User: The target is the tail assembly chaperone from Micrococcales, possibly just one domain of it.

Target sequence: MSDTKTVPAGAKKPQDHKPKTETEDGKRVVEVRGEKFTIEADAFDDFELLDDLSALEDGDATKLPGVLRRLVGKDQYAQALDLARDEDTGRVSIEAGAELVSDMLGAAAPN

Starting minibinder: SELRRILERMSALFNEFRRNPSEEAREAFRRQFREFRRLLAERDNEEEEEEIIEEMIIIRAAFAALVVVWRLRRRKS

Predicted structure:
Amino acid sequence: MSDTKTVPAGAKKPQDHKPKTETEDGKRVVEVRGEKFTIEADAFDDFELLDDLSALEDGDATKLPGVLRRLVGKDQYAQALDLARDEDTGRVSIEAGAELVSDMLGAAAPN
Amino acid sequence: SELRRILERMSALFNEFRRNPSEEAREAFRRQFREFRRLLAERDNEEEEEEIIEEMIIIRAAFAALVVVWRLRRRKS
């Protein structure tokens, strides 16, 4: 049994018809693959994120987990990874993780 | 603004790369980013630049992640 009649988190605010984030005290709510994530308004004002992006551009895919964790925060990281987990192996492959990161960032971008 | 136009070109190149990855498309994206940095260094401290910079960071990160997917798929083919 689910609480499908309960208002989902982030739905109480009157809906802004633009496909932008819901802003509650500067936070964004994005939806990726049917799940919602809260992103801090200043998440991209982060020297360590910029450093990870530079390394990623140079081909260091080992920075992908850190980018995801910094983007969604430690409390949502496991939830995000589960979107990309292979049901048969129980793992998140690097390809699946990279696609997830691209999706997450695409959802956070202005349209 | 000139920065906004470059950002729009970067977004278009991101979408083209997603549909049809190639080294030429990757280099075109990197060229636009270099131009963005050059113009940003010449900026006159305009307010709208903060929002544009955030958008650039986002599309750059999305593109970098997509390049990883492309490289992994090439190794398997």

Every structure and effect on binding discussed here comes from computation, not experiment.

What does the binder edit E50R do?

Reply: Binder Glu50, in helix 3, has no steady contact with the target. The candidate is predicted to bind about as well as the starting design. Arg50 finds no steady partner either, which probably explains why reversing the charge matters little. The starting design remains the template, the best design so far on which each edit is made.

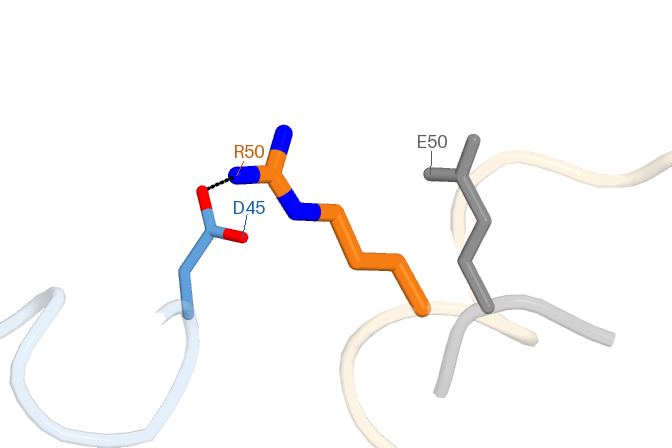
E50R with target Asp45; close-ups show the old side chain in gray, the new one in orange and target residues in blue. In every panel, a dashed line is a polar contact in that particular model; the discussion ignores those that don't recur across predictions.

User: What about A64G?

Reply: Binder Ala64, also in helix 3, rests against target Leu56 and Glu57. This candidate comes out behind in the prediction. Gly64 only grazes those residues. Losing the methyl group probably weakens packing and loosens the helix, outweighing new contacts elsewhere, including hydrogen bonds from binder Arg26 and Arg71 to the target's backbone.

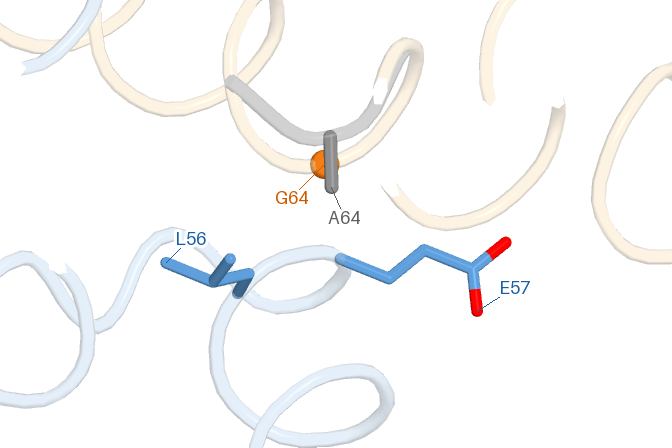
A64G with target Leu56 and Glu57.

User: And E54Y?

Reply: In helix 3, binder Glu54 forms a salt bridge with target Arg28 and touches target Phe44. The edit is predicted to be deleterious. Tyr54 keeps the Phe44 contact, but its uncharged ring cannot form the salt bridge, which is the likely cost.

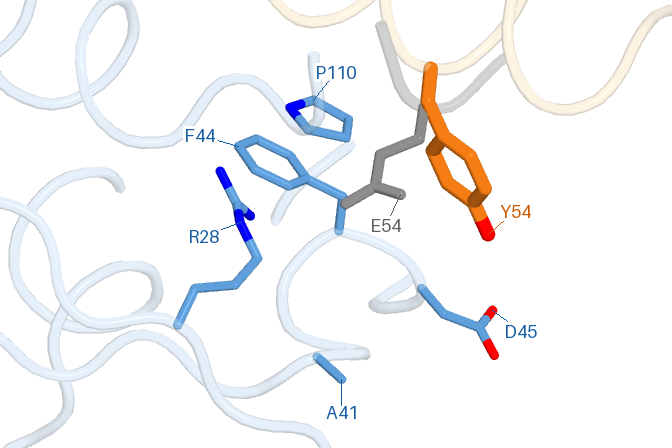
E54Y with target Arg28, Phe44 and nearby residues.

User: How does A64P fare?

Reply: It replaces the binder alanine lying against target Leu56 and Glu57, and the candidate is predicted to bind far worse. No reliable bound arrangement emerges. Proline lacks the backbone NH needed for helical hydrogen bonding, so it may distort helix 3.

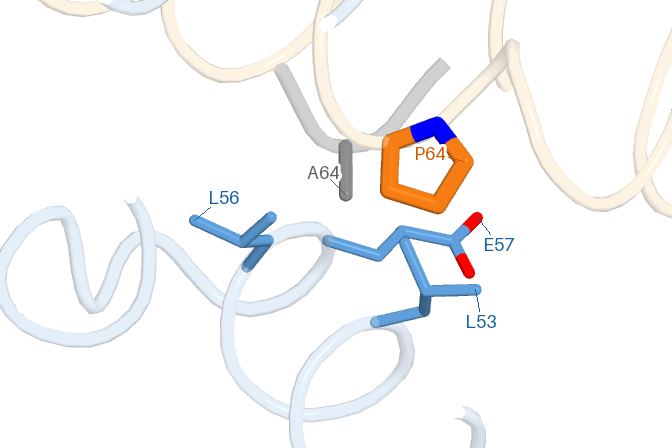
A64P with target Leu53, Leu56 and Glu57.

User: What happens with A65Y?

Reply: Binder Ala65, in helix 3, sits against target Val101 and Ser102. With tyrosine there, the design is much less likely to bind, by the model. Its placement on the target becomes uncertain, plausibly because the ring is too large for a space that suits a methyl group.

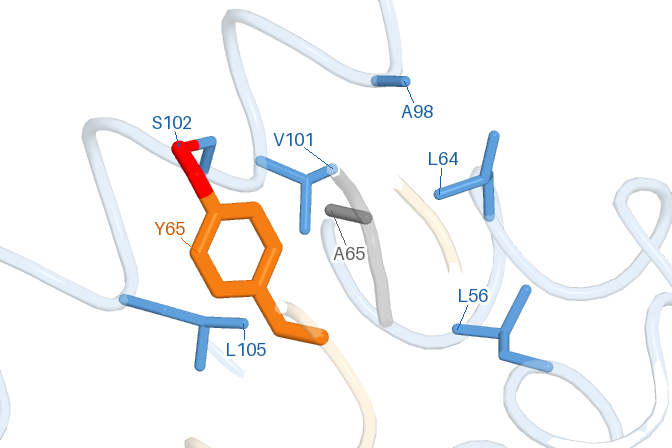
A65Y with target residues including Val101, Ser102 and Leu105.

User: What does E55R do?

Reply: Binder Glu55, in helix 3, leans on target Pro110. The edit is predicted to be neutral and is not kept. Arg55 only brushes that proline, suggesting that neither the negative charge nor close contact from this side chain is essential.

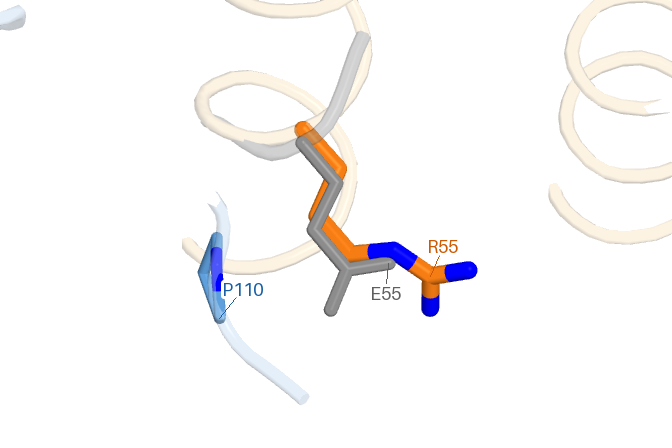
E55R with target Pro110.

User: How about I58H?

Reply: Binder Ile58, in helix 3, nestles against target Phe44 and Ala109. The candidate comes out far behind in the prediction, with no dependable placement on the target. A flat, more polar histidine is probably a poor substitute for isoleucine on this nonpolar patch.

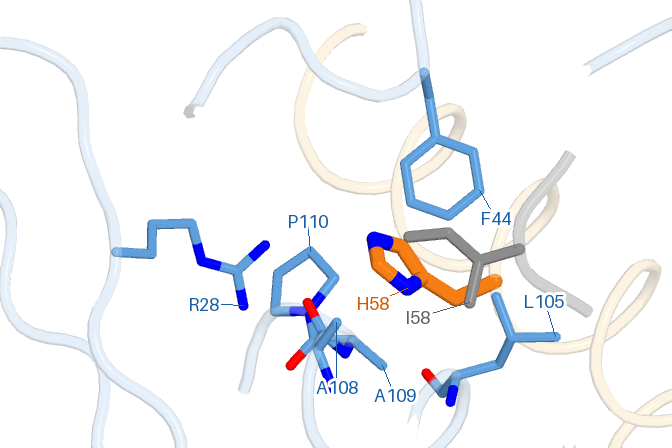
I58H with target Phe44, Ala109 and their neighbours.

User: And R73L?

Reply: Late in helix 3, binder Arg73 lies against target Glu95 and forms salt bridges with both it and target Glu99. The edit is predicted to be strongly deleterious. The complex is too uncertain to read new contacts from, but leucine cannot pair with either acid, so lost charge attraction is a likely cause.

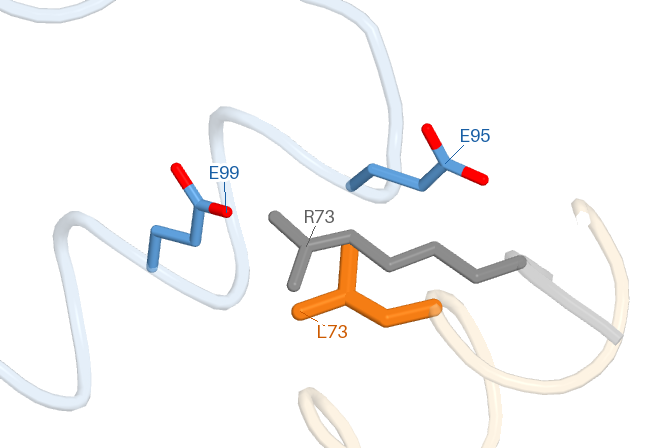
R73L with target Glu95 and Glu99.

User: What comes of A64R?

Reply: The template's Ala64 contacts target Leu56 and Glu57. Arginine makes the design far less likely to bind, by the model, and no trustworthy complex results. Despite the target glutamate nearby, a long, charged side chain may fit badly beside the leucine.

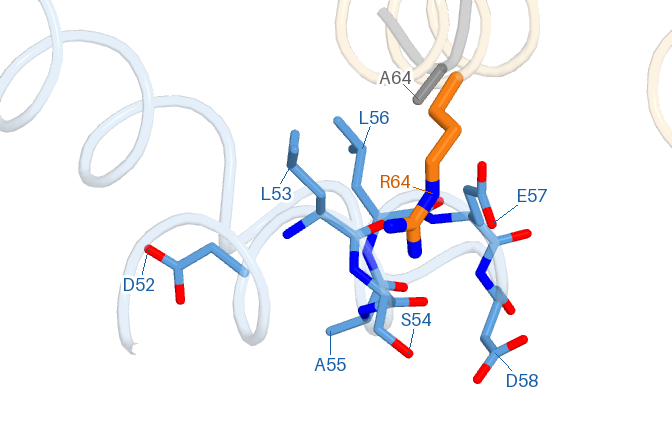
A64R laid onto the earlier design's pose, with target residues Asp52 through Asp58.

User: What about A64K?

Reply: This changes the same binder alanine next to target Leu56 and Glu57. The candidate is predicted to bind worse, and where it would sit is unclear. As with arginine, burying a charge against a partly nonpolar surface may be costly.

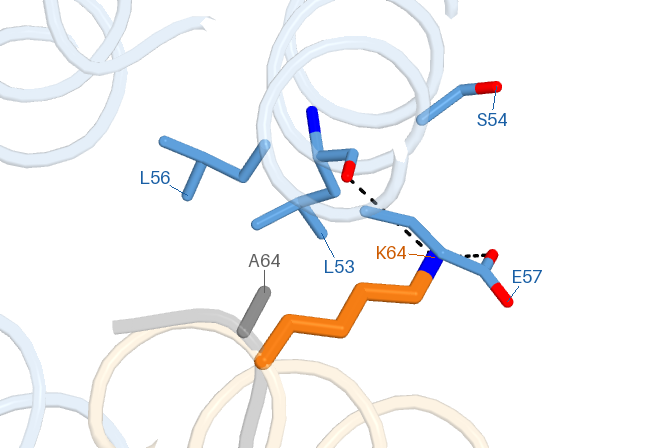
A64K with target Leu53, Ser54, Leu56 and Glu57.

User: And A64I?

Reply: Again, binder Ala64 starts out touching target Leu56 and Glu57. This candidate is predicted to bind far better and becomes the template. Ile64 keeps both contacts and also reaches target Leu53, probably filling nonpolar space that alanine leaves open, without burying a charge.

Other contacts shift too. Binder Ile58 gains target Pro110, and binder Val68 trades target Ala98 for Leu56. Binder Ile57 and Leu72 lose touch with target Leu50 and Glu95, respectively.

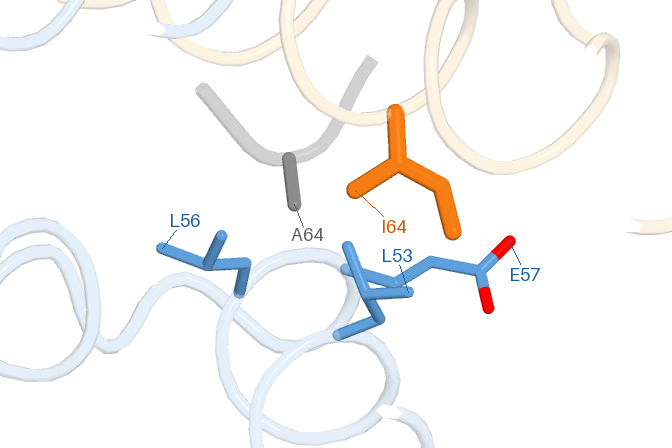
A64I with target Leu53, Leu56 and Glu57.

User: What does E55Y do on this template?

Reply: Binder Glu55 still rests on target Pro110. The prediction puts this candidate far behind. Tyr55 touches the proline as well, but binder Ile58 no longer does. The ring may crowd its neighbour in a way that flexible glutamate or arginine need not, though the contacts hardly explain so large a drop.

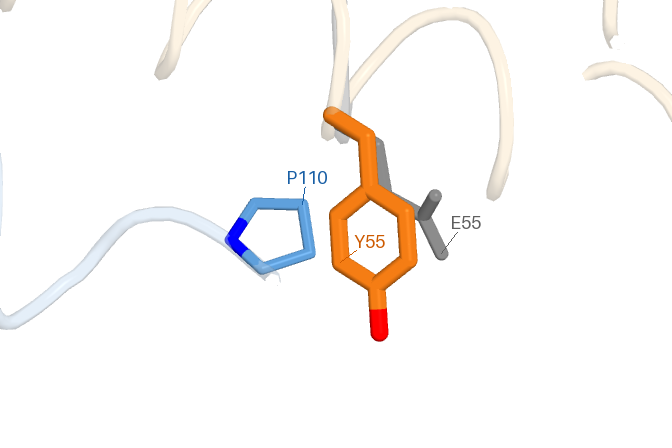
E55Y with target Pro110.

User: How does F14Y fare?

Reply: Binder Phe14, in helix 1, makes no consistent target contact. The edit is predicted to be beneficial, so it joins A64I in the template. Tyr14 just skims target Gly106. Its added hydroxyl might suit the edge of the interface, but such a faint contact leaves the reason unclear.

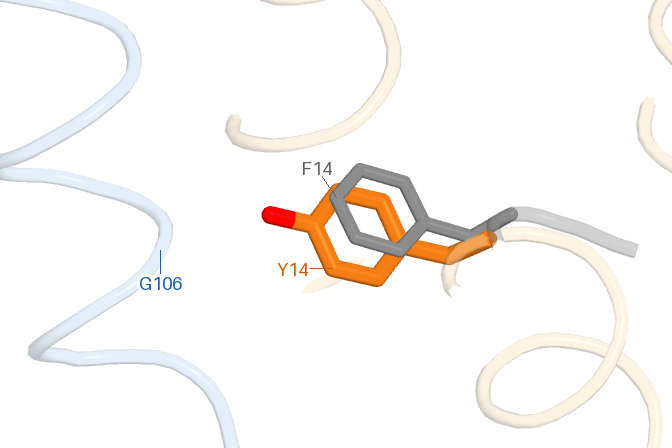
F14Y with target Gly106.

User: What happens with I57R?

Reply: In the current template, binder Ile57 in helix 3 lies against target Phe44. The candidate comes out about level in the prediction, so the template stands. Arg57 keeps that contact and adds packing and a salt bridge with target Asp45, while binder Ser11 gains a hydrogen bond to the backbone of target Asn111. The cost of drawing polar groups out of water may offset these gains.

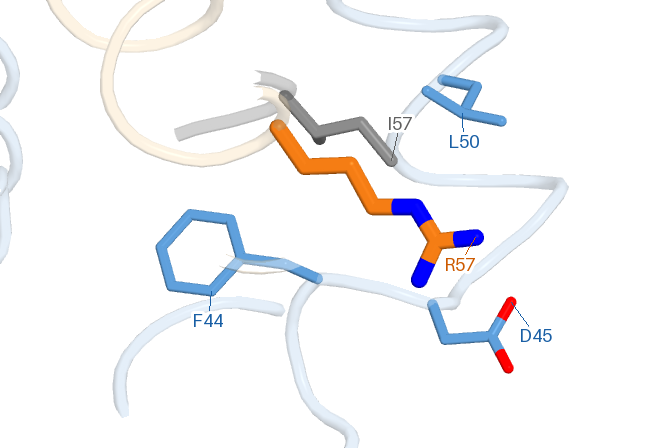
I57R with target Phe44, Asp45 and Leu50.

User: And R26Y?

Reply: Binder Arg26, in helix 2, has no lasting partner on the target. The design is about equally likely to bind with tyrosine, by the model, and the edit is not carried forward. Tyr26 makes only glancing contact with target Glu57, probably too little to matter.

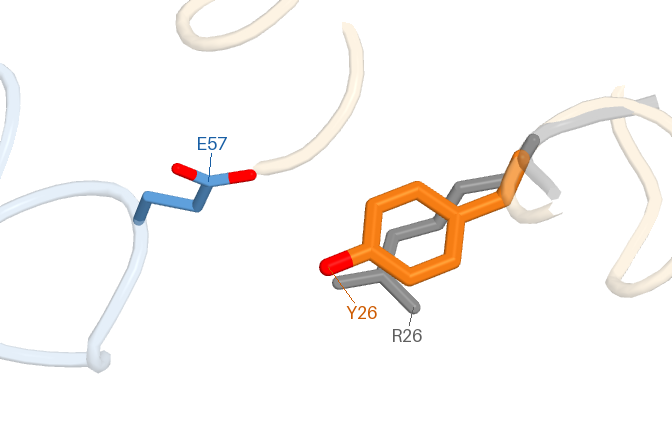
R26Y with target Glu57.

User: What about I58D?

Reply: Binder Ile58 now sits among target Phe44, Ala108, Ala109 and Pro110. This candidate is predicted to bind much worse. Asp58 forms a salt bridge with target Arg28 and loses Ala108 while still touching the others. As with histidine, polarity seems ill suited to this patch, and the salt bridge apparently cannot replace hydrophobic packing.

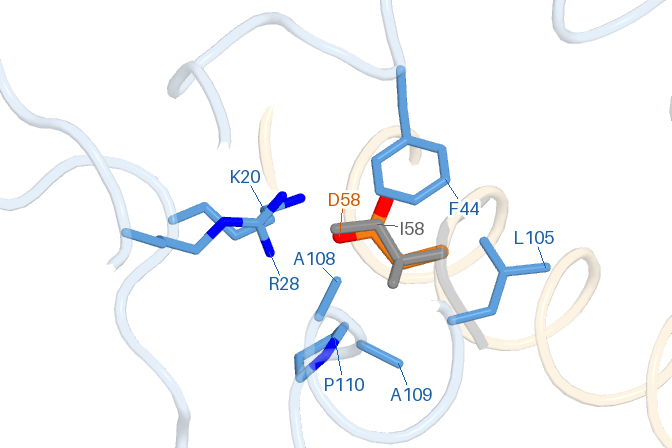
I58D with target residues including Arg28, Phe44, Ala108, Ala109 and Pro110.

User: Which design is best overall?

Reply: The template carrying A64I and F14Y, which is predicted to bind far better than the start and has a confidently modelled interface.

Final sequence: SELRRILERMSALYNEFRRNPSEEAREAFRRQFREFRRLLAERDNEEEEEEIIEEMIIIRAAFIALVVVWRLRRRKS

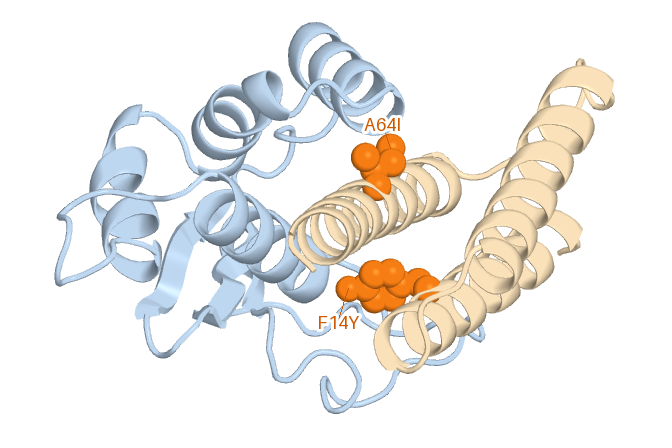
The final complex, with the target pale blue, the binder pale orange and the F14Y and A64I side chains as orange spheres.

User: What does this target want from a binder?

Reply: The predictions favor a helix with a nonpolar face and charged flanks. At binder position 58, they favor a hydrophobic side chain such as isoleucine against target Phe44 and Ala108 through Pro110. At position 64, isoleucine does best of those tried, meeting target Leu53, Leu56 and Glu57. Position 65 appears to need a small residue against target Val101 and Ser102. Binder Ala61, Ala62, Val68, Val69 and Leu72 complete this face, though no edit tests them.

On the flanks, the predictions favor keeping binder Arg73 opposite target Glu95 and Glu99, and glutamate over tyrosine at binder position 54. Tyrosine is preferred to phenylalanine at binder position 14, for unclear reasons.

They disfavor polar or charged residues at binder position 58, glycine, proline or long positive side chains at 64, and tyrosine at 55 or 65. An extra salt bridge alone does not ensure better predicted binding.